Nanobody mutations against a short-chain dehydrogenase

The target, a short-chain dehydrogenase: MTRFIPLKSNNTDTPVLHIDSQAPLDFLFASADRRIRMARRLLECLDGADDSDVRYMANAALMLLSDGCDALDAVEKQVFRFVADGAAVRH

The starting nanobody, numbered sequentially along the chain: QVQLVESGGGLVQPGGSLRLSCAASGFTFSDYAMIWVRQAPGKGPEWIAYILGWYISYRDDSTKGRFTISRDNAKNTLYLQMTSLKPEDTALYYCARLPLSDDDPYYRGPGTQVTVSS

Backbone model:
């Protein structure tokens, strides 16, 4: 299992930013939650934004959501591994 | 001591419904992600759905849309509402507490049997 997974938001063949897919589950979720909430807040601010700023704000919100969703994907991969490993370890 | 106890299983006819419960004790229930898993005879475990904070995820397969996970933090109880049951749903169903950190163990209950048969 590859530990460091490139973020989709890199948008390049030579990705720089990666997510640590083996980070503790609560840290992965907190990272996703923070980004999703920031994206929501940013989009709420569009109501009062100048037209010249709207495109940049929308693009920033999309980047935050993309990174947040990548963190949720990492959460789900860990959930799958816990279930598989837990079945092998009897209690 | 962490304890998870499932109930609500049994014998049901195809098309029927069941509500499974998982009573939790020995830890701060609201702090933890909780998951339902099932295991049919001769098969590996199959996660069904989990709740992590506000986030709920269902495995994208034949159970999607028929099963609903929920929790009641005041009652320290996790639920799985199952509808439109099929013989393929026959399995041992158990709940589990997912680890929060590296040294947090995975705990599961003993499970409750669900048998869907005519």
């Amino acid at each position: 299992m590859t530990r460091f997974i490139p973020l989709k938001s890199n948008n390049t063949d030579t990705p720089v930013l990666h997510i640590d897919s083996q980070a503790p589950l609560d840290f992965l979720f907190a990272s996703a939650d923070r980004r999703i909430r920031m994206a929501r807040r940013l989009l709420e601010c569009l109501d009062g934004a100048d037209d010249s700023d709207v495109r940049y704000m929308a693009n920033a919100a999309l980047m935050l959501l993309s990174d947040g969703c990548d963190a949720l994907d990492a959460v789900e991969k860990q959930v799958f591994r816990f279930v598989a490993d837990g079945a092998a370890v009897r209690h | 001591q962490v304890q998870l106890v499932e109930s609500g299983g049994g014998l049901v006819q195809p098309g029927g419904s069941l509500r499974l419960s998982c009573a939790a004790s020995g830890f701060t229930f609201s702090d933890y992600a909780m998951i339902w898993v099932r295991q049919a005879p001769g098969k590996g475990p199959e996660w069904i759905a989990y709740i992590l904070g506000w986030y709920i995820s269902y495995r994208d397969d034949s159970t999607k849309g028929r099963f609903t996970i929920s929790r009641d933090n005041a009652k320290n109880t996790l639920y799985l509402q199952m509808t439109s049951l099929k013989p393929e749903d026959t399995a041992l169903y158990y709940c589990a507490r997912l680890p929060l950190s590296d040294d947090d163990p995975y705990y599961r209950g003993p499970g409750t049997q669900v048998t869907v048969s005519s």

Nothing here has been assayed, and all structures and effects on binding are a model's predictions.

1. What does W54M, in CDR2, do to the starting nanobody, our first reference? It is predicted to diminish binding greatly. W54 lies against the target's F29 and I36 and hydrogen-bonds to its D33, whereas the methionine candidate cannot be placed reliably on the target. Methionine has neither the broad ring nor its NH donor, and either loss could matter.

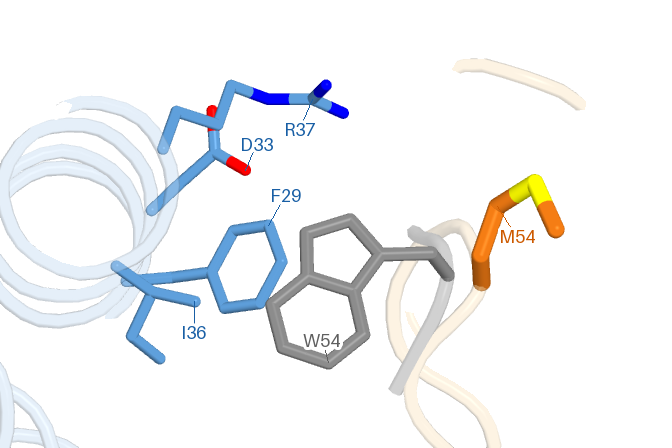
W54M laid onto the earlier design's pose, with the old side chain gray, the new one orange and target residues F29, D33, I36 and R37 blue. In every panel, a dashed line is a polar contact in that particular model; the discussion ignores those that don't recur across predictions.

2. How does the neighbouring mutation Y55R fare? The predicted effect is negative. Arginine keeps tyrosine's contacts with target F29 and L72 and adds a salt bridge to target E76. The contacts alone do not explain the decline, and Y55 stays.

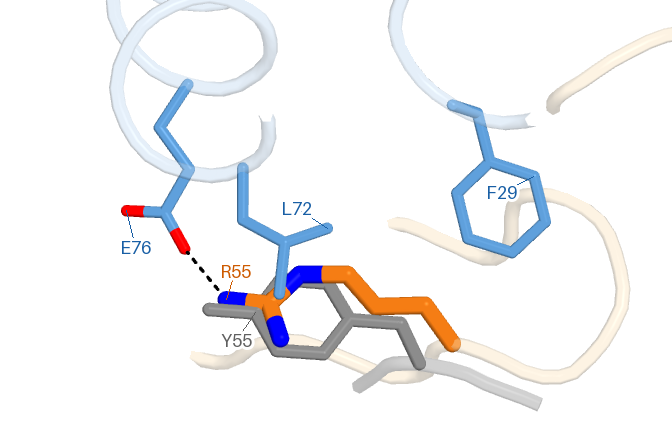
Y55R beside target residues F29, L72 and E76.

3. Does Y106A, in CDR3, make a difference? Predicted binding is about the same, so the reference stands. Alanine still touches target F82, and its backbone hydrogen-bonds to that of target R90. The tyrosine ring appears dispensable here.

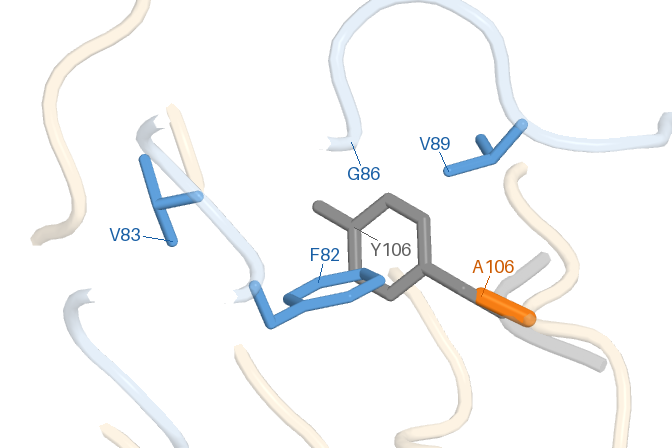
Y106A with target residues F82, V83, G86 and V89.

4. What comes of enlarging a CDR3 side chain with L100F? The predicted effect is neutral, and the mutation is not kept. Residue 100 still rests against target D26, while its backbone hydrogen bond moves from D26 to L25. The binder's L52 also trades target V75 for L25, so contacts shift without evident gain.

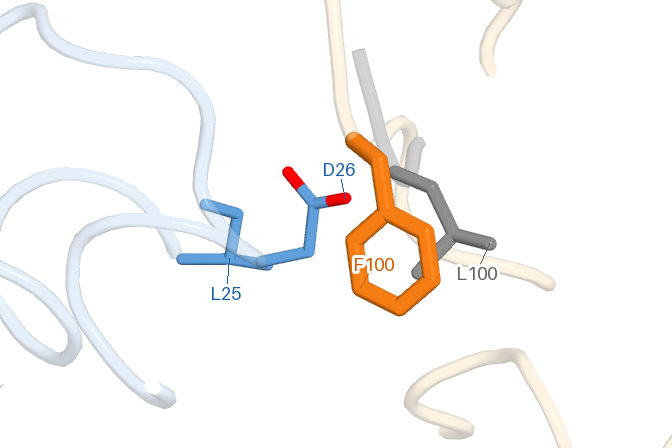
L100F near target residues L25 and D26.

5. How does Y106T compare with the reference? It is a poorer predicted binder. Threonine gives up target F82 and only grazes A87, A88 and R90. In the binder's framework, V37 and P45 lose target V83, and W47 loses target E76. Since alanine is tolerated, the cause may be threonine's branched shape rather than the missing ring.

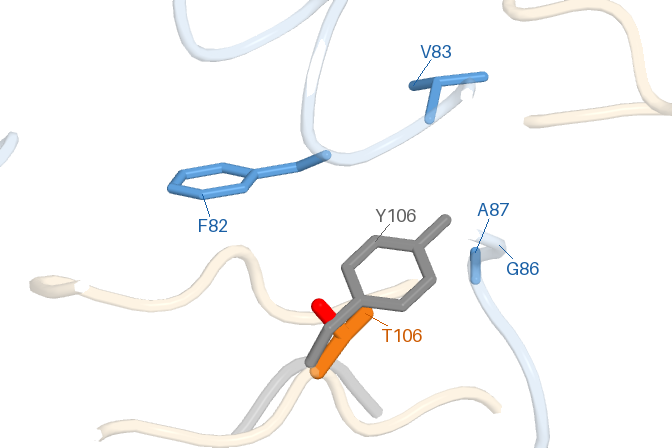
Y106T with target residues F82, V83, G86 and A87.

6. What happens when D103N removes a charge from CDR3? Predicted binding hardly changes, and the reference is retained. Neither residue has a lasting contact with the target, which fits the result, although the binder's L98 does lose touch with target L25.

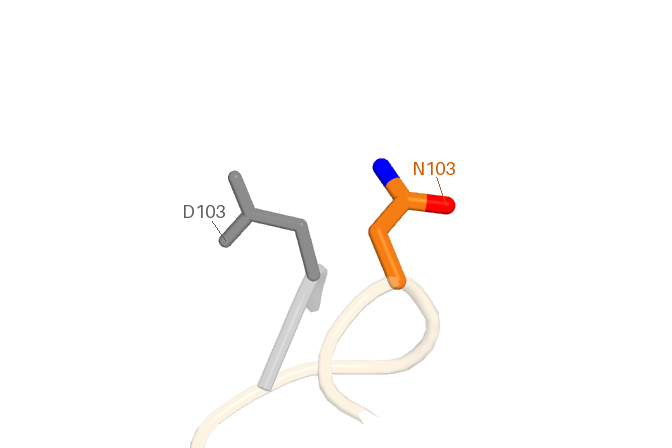
D103N, with no target residue close enough to draw.

7. What is the effect of P99L, in the same loop? The predicted effect is strongly negative. P99 sits against target F82, and with leucine no dependable binding arrangement emerges. Proline restricts the backbone, so a change in loop shape is possible, but a poor fit of leucine itself is also plausible.

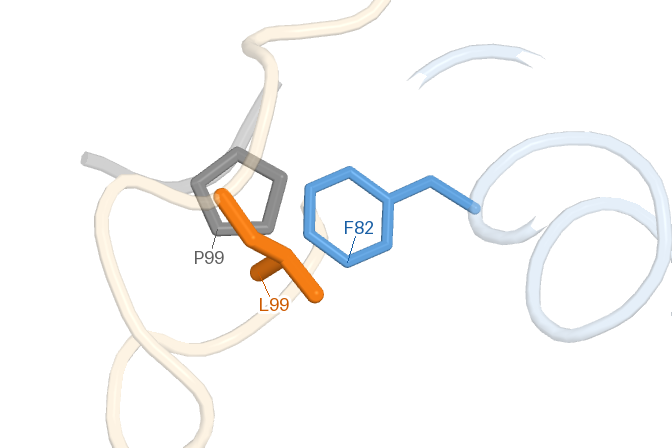
P99L beside target residue F82.

8. What if Y50S in CDR2 is paired with L98I in CDR3? The candidate is a far poorer predicted binder, with no reliable placement. In the reference, Y50 touches target V75 and V79 and hydrogen-bonds to E76, while L98 meets target L25 and F82. Serine shortens the reach and isoleucine moves the branch point, but their effects cannot be separated.

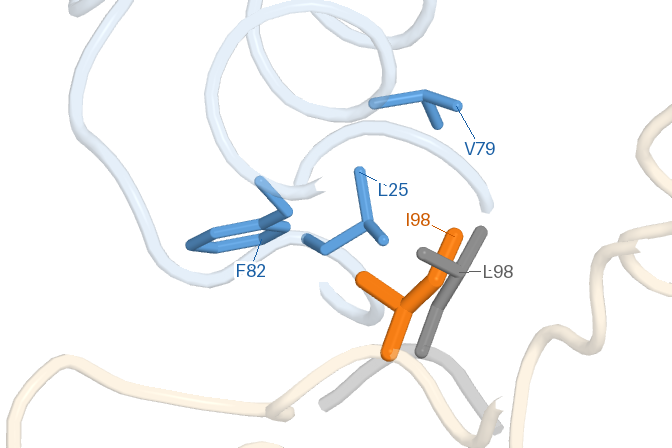
L98I with target residues L25, V79 and F82.

9. How does the nanobody respond to A33L in CDR1? This mutation is predicted to boost binding, and the candidate becomes the reference. Alanine makes no lasting contact, whereas leucine reaches target L25 and V79. Filling this hydrophobic space apparently outweighs the lost contact between the binder's Y106 and target F82.

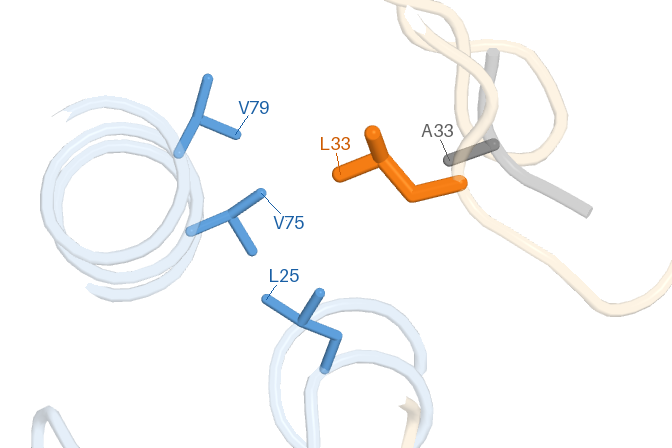
A33L among target residues L25, V75 and V79.

10. What follows from R97G in CDR3? The predicted effect is positive, and G97 joins L33 in the reference. Neither arginine nor glycine steadily touches the target, so the benefit is probably indirect, perhaps through a resettling of the loop. The binder's I35 gains target V79 and F82, and its A96 gains F82, while its Y50 loses V75 and its P99 loses F82.

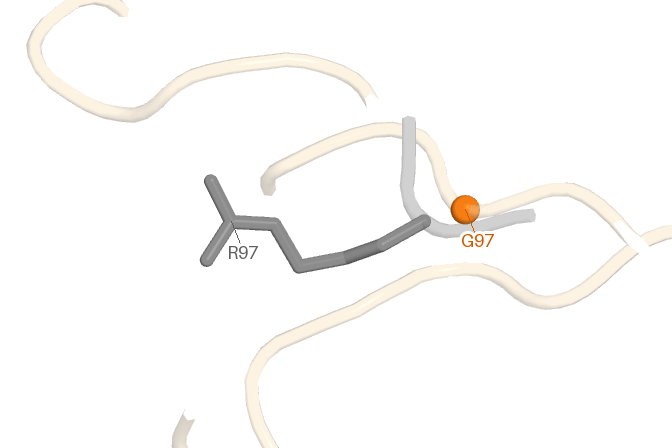
R97G, with no target residue near enough to show.

11. And a glycine at the next position, L98G? It is predicted to diminish binding sharply and is discarded. L98 now nestles among target L25, Q78, V79 and F82. Glycine holds none of them, and the binder's I35 also loses V79. Removing leucine probably leaves a hole in the hydrophobic core of the interface.

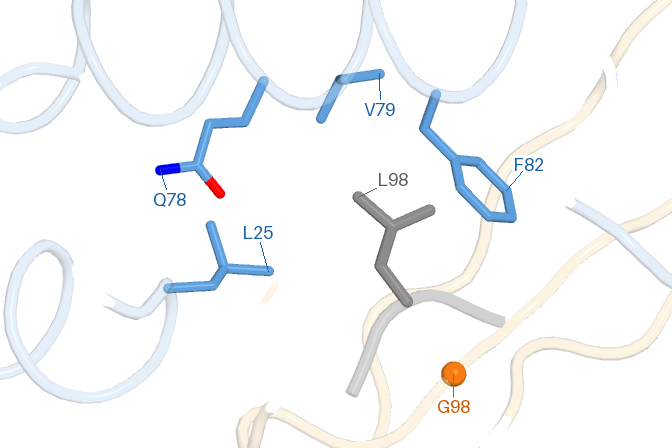
L98G with target residues L25, Q78, V79 and F82.

12. What do P99R and Y106D do together in CDR3? They give a better predicted binder, which becomes the reference. Arginine, like proline before it, only brushes target L25. Aspartate keeps the contact that tyrosine by now has with target F82 but drops the one with V89. Its charge may suit the nearby target R90, though no salt bridge appears, and this candidate alone cannot apportion the credit.

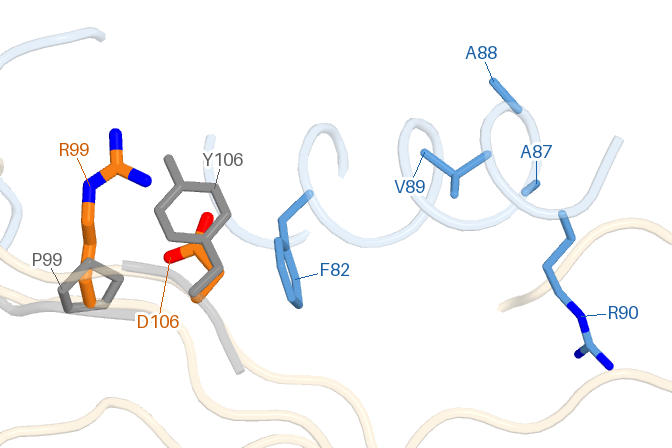
Y106D and P99R with target residues F82, A87, A88, V89 and R90.

13. How does L98G fare in this new background? The predicted effect is again strongly negative. Contacts with target L25, Q78, V79 and F82 vanish at this position, the binder's L100 loses its backbone bond to L25, and its R108 lets go of F82. New contacts by the binder's I35 and L52 evidently do not compensate.

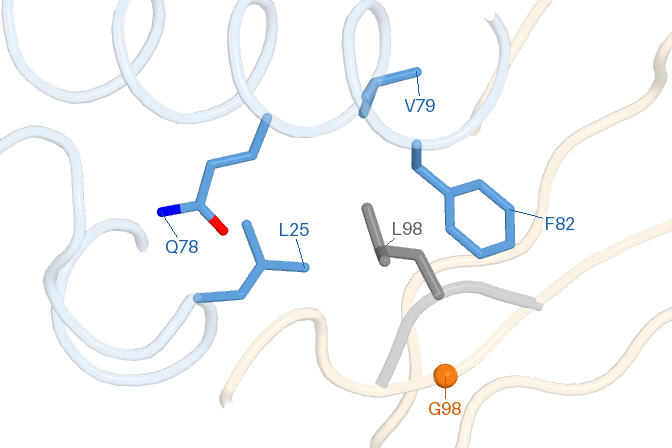
L98G beside target residues L25, Q78, V79 and F82.

14. What does the CDR2 mutation Y55R do now? Predicted binding stays roughly level, so tyrosine remains. Arginine again keeps target F29 and L72 and forms a salt bridge with E76. This time the binder's W54 also settles against target D33 and L72, which may offset the earlier penalty. In neither background does the salt bridge bring a net gain.

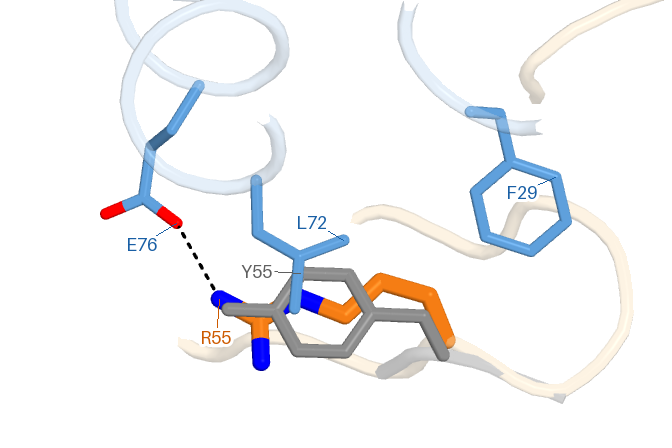
Y55R with target residues F29, L72 and E76.

15. What if D106Y restores the CDR3 tyrosine while R99 stays? The result is a much poorer predicted binder. Residue 106 moves from target F82 to G86, and the binder's Y55, L98 and D102 lose target F29, V79 and P24, respectively. This isolates aspartate as important alongside R99, perhaps because the bulkier ring shifts how this version of the nanobody sits.

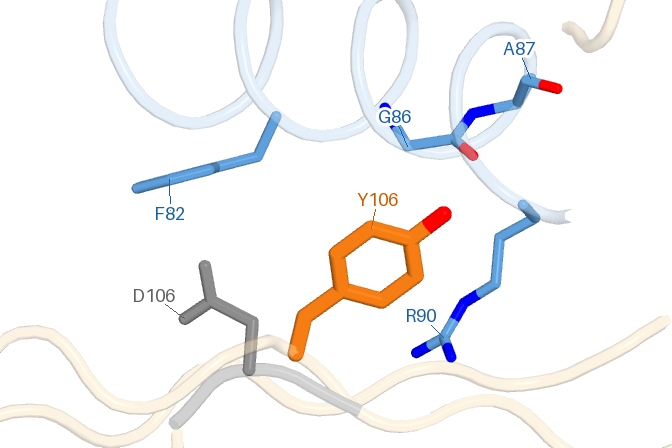
D106Y near target residues F82, G86, A87 and R90.

16. What is the consequence of L100G in CDR3? It is predicted to diminish binding greatly. L100 lies against target L25 and D26 and bonds to their backbones, whereas glycine only skims that region. The binder's R99 picks up a backbone bond to L25, but its V37 loses target V83 and its W47 loses target E76 and V79. Given the earlier tolerance of phenylalanine, a sizeable side chain may help hold this backbone in place.

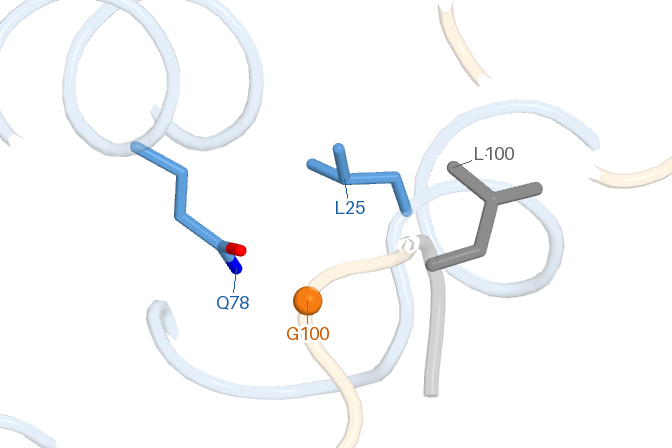
L100G, with the old binder laid onto the new pose, beside target residues L25 and Q78.

17. How does an aromatic ring do in CDR1, with L33F? The predicted effect is strongly negative. Phenylalanine keeps target L25 and V79 and adds V75, but the binder's I35 loses V79, and its L100 loses both the backbone bond to L25 and its packing against D26. Alanine seems too small for this space and phenylalanine too large.

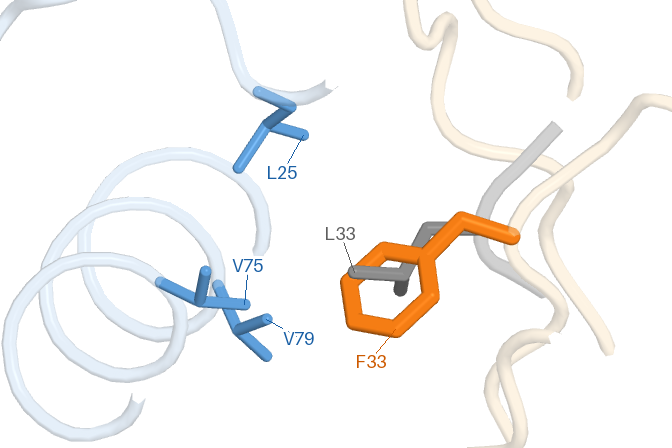
L33F among target residues L25, V75 and V79.

18. What does Y50Q do in CDR2? It makes a far poorer predicted binder. Tyrosine touches target E76 and V79 and hydrogen-bonds to E76, while glutamine retains only V79. The binder's L33 loses target L25 and its W47 loses V79, although its W54 gains packing against D33. The rigid ring probably both aims the hydroxyl and supports its neighbours.

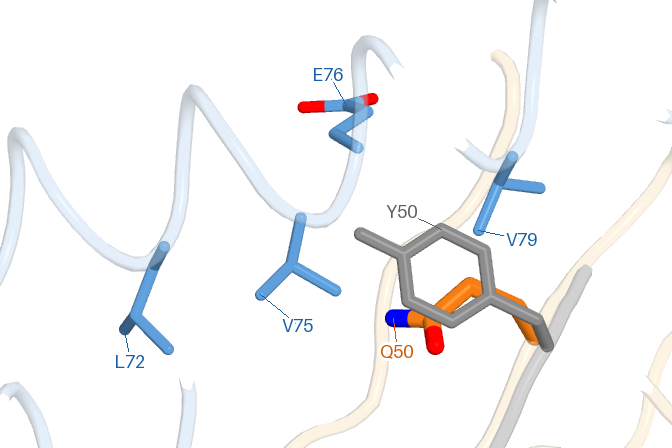
Y50Q with target residues L72, V75, E76 and V79.

The best design is candidate 12, which carries A33L, R97G, P99R and Y106D. It is a far better predicted binder than the starting nanobody, and its interface is modelled with confidence.

Its sequence: QVQLVESGGGLVQPGGSLRLSCAASGFTFSDYLMIWVRQAPGKGPEWIAYILGWYISYRDDSTKGRFTISRDNAKNTLYLQMTSLKPEDTALYYCAGLRLSDDDPDYRGPGTQVTVSS

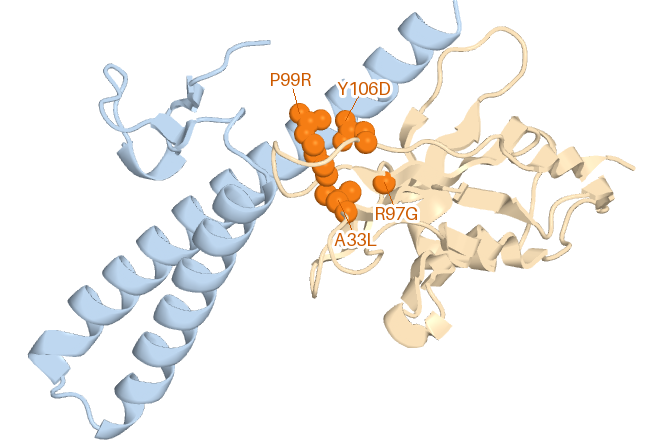
The whole final complex, with the target pale blue, the binder pale orange and the side chains that differ from the start as orange spheres.

Against this target, the predictions favor a close hydrophobic fit to the helical surface around L25, V79 and F82. Leucines at binder positions 33 and 98 supply it, helped by I35 and A96, with glycine preferred to arginine at 97. Position 100 appears to need a substantial side chain, such as leucine, while its backbone pairs with target L25 and D26.

In CDR2, the predictions favor aromatic residues that also form hydrogen bonds: Y50 for target E76 and V79, and W54 for target F29, D33 and I36. The binder's L52 and Y55 help cover F29, and its S57 also bonds to E76. Toward the target's C-terminus, aspartate is preferred to tyrosine at binder position 106, at least alongside R99. Framework residues V37, Q39, P45, W47 and R108 complete the modelled interface along target E76 to R90, though no candidate varies them.

The predictions argue against glycine at 98 or 100, phenylalanine at 33, and trading the rings at 50 and 54 for glutamine and methionine. In the starting background they also disfavor leucine at 99 and threonine at 106. An added contact, even a salt bridge from position 55, is not enough to expect tighter binding, so each mutation should be judged by what happens across the whole interface.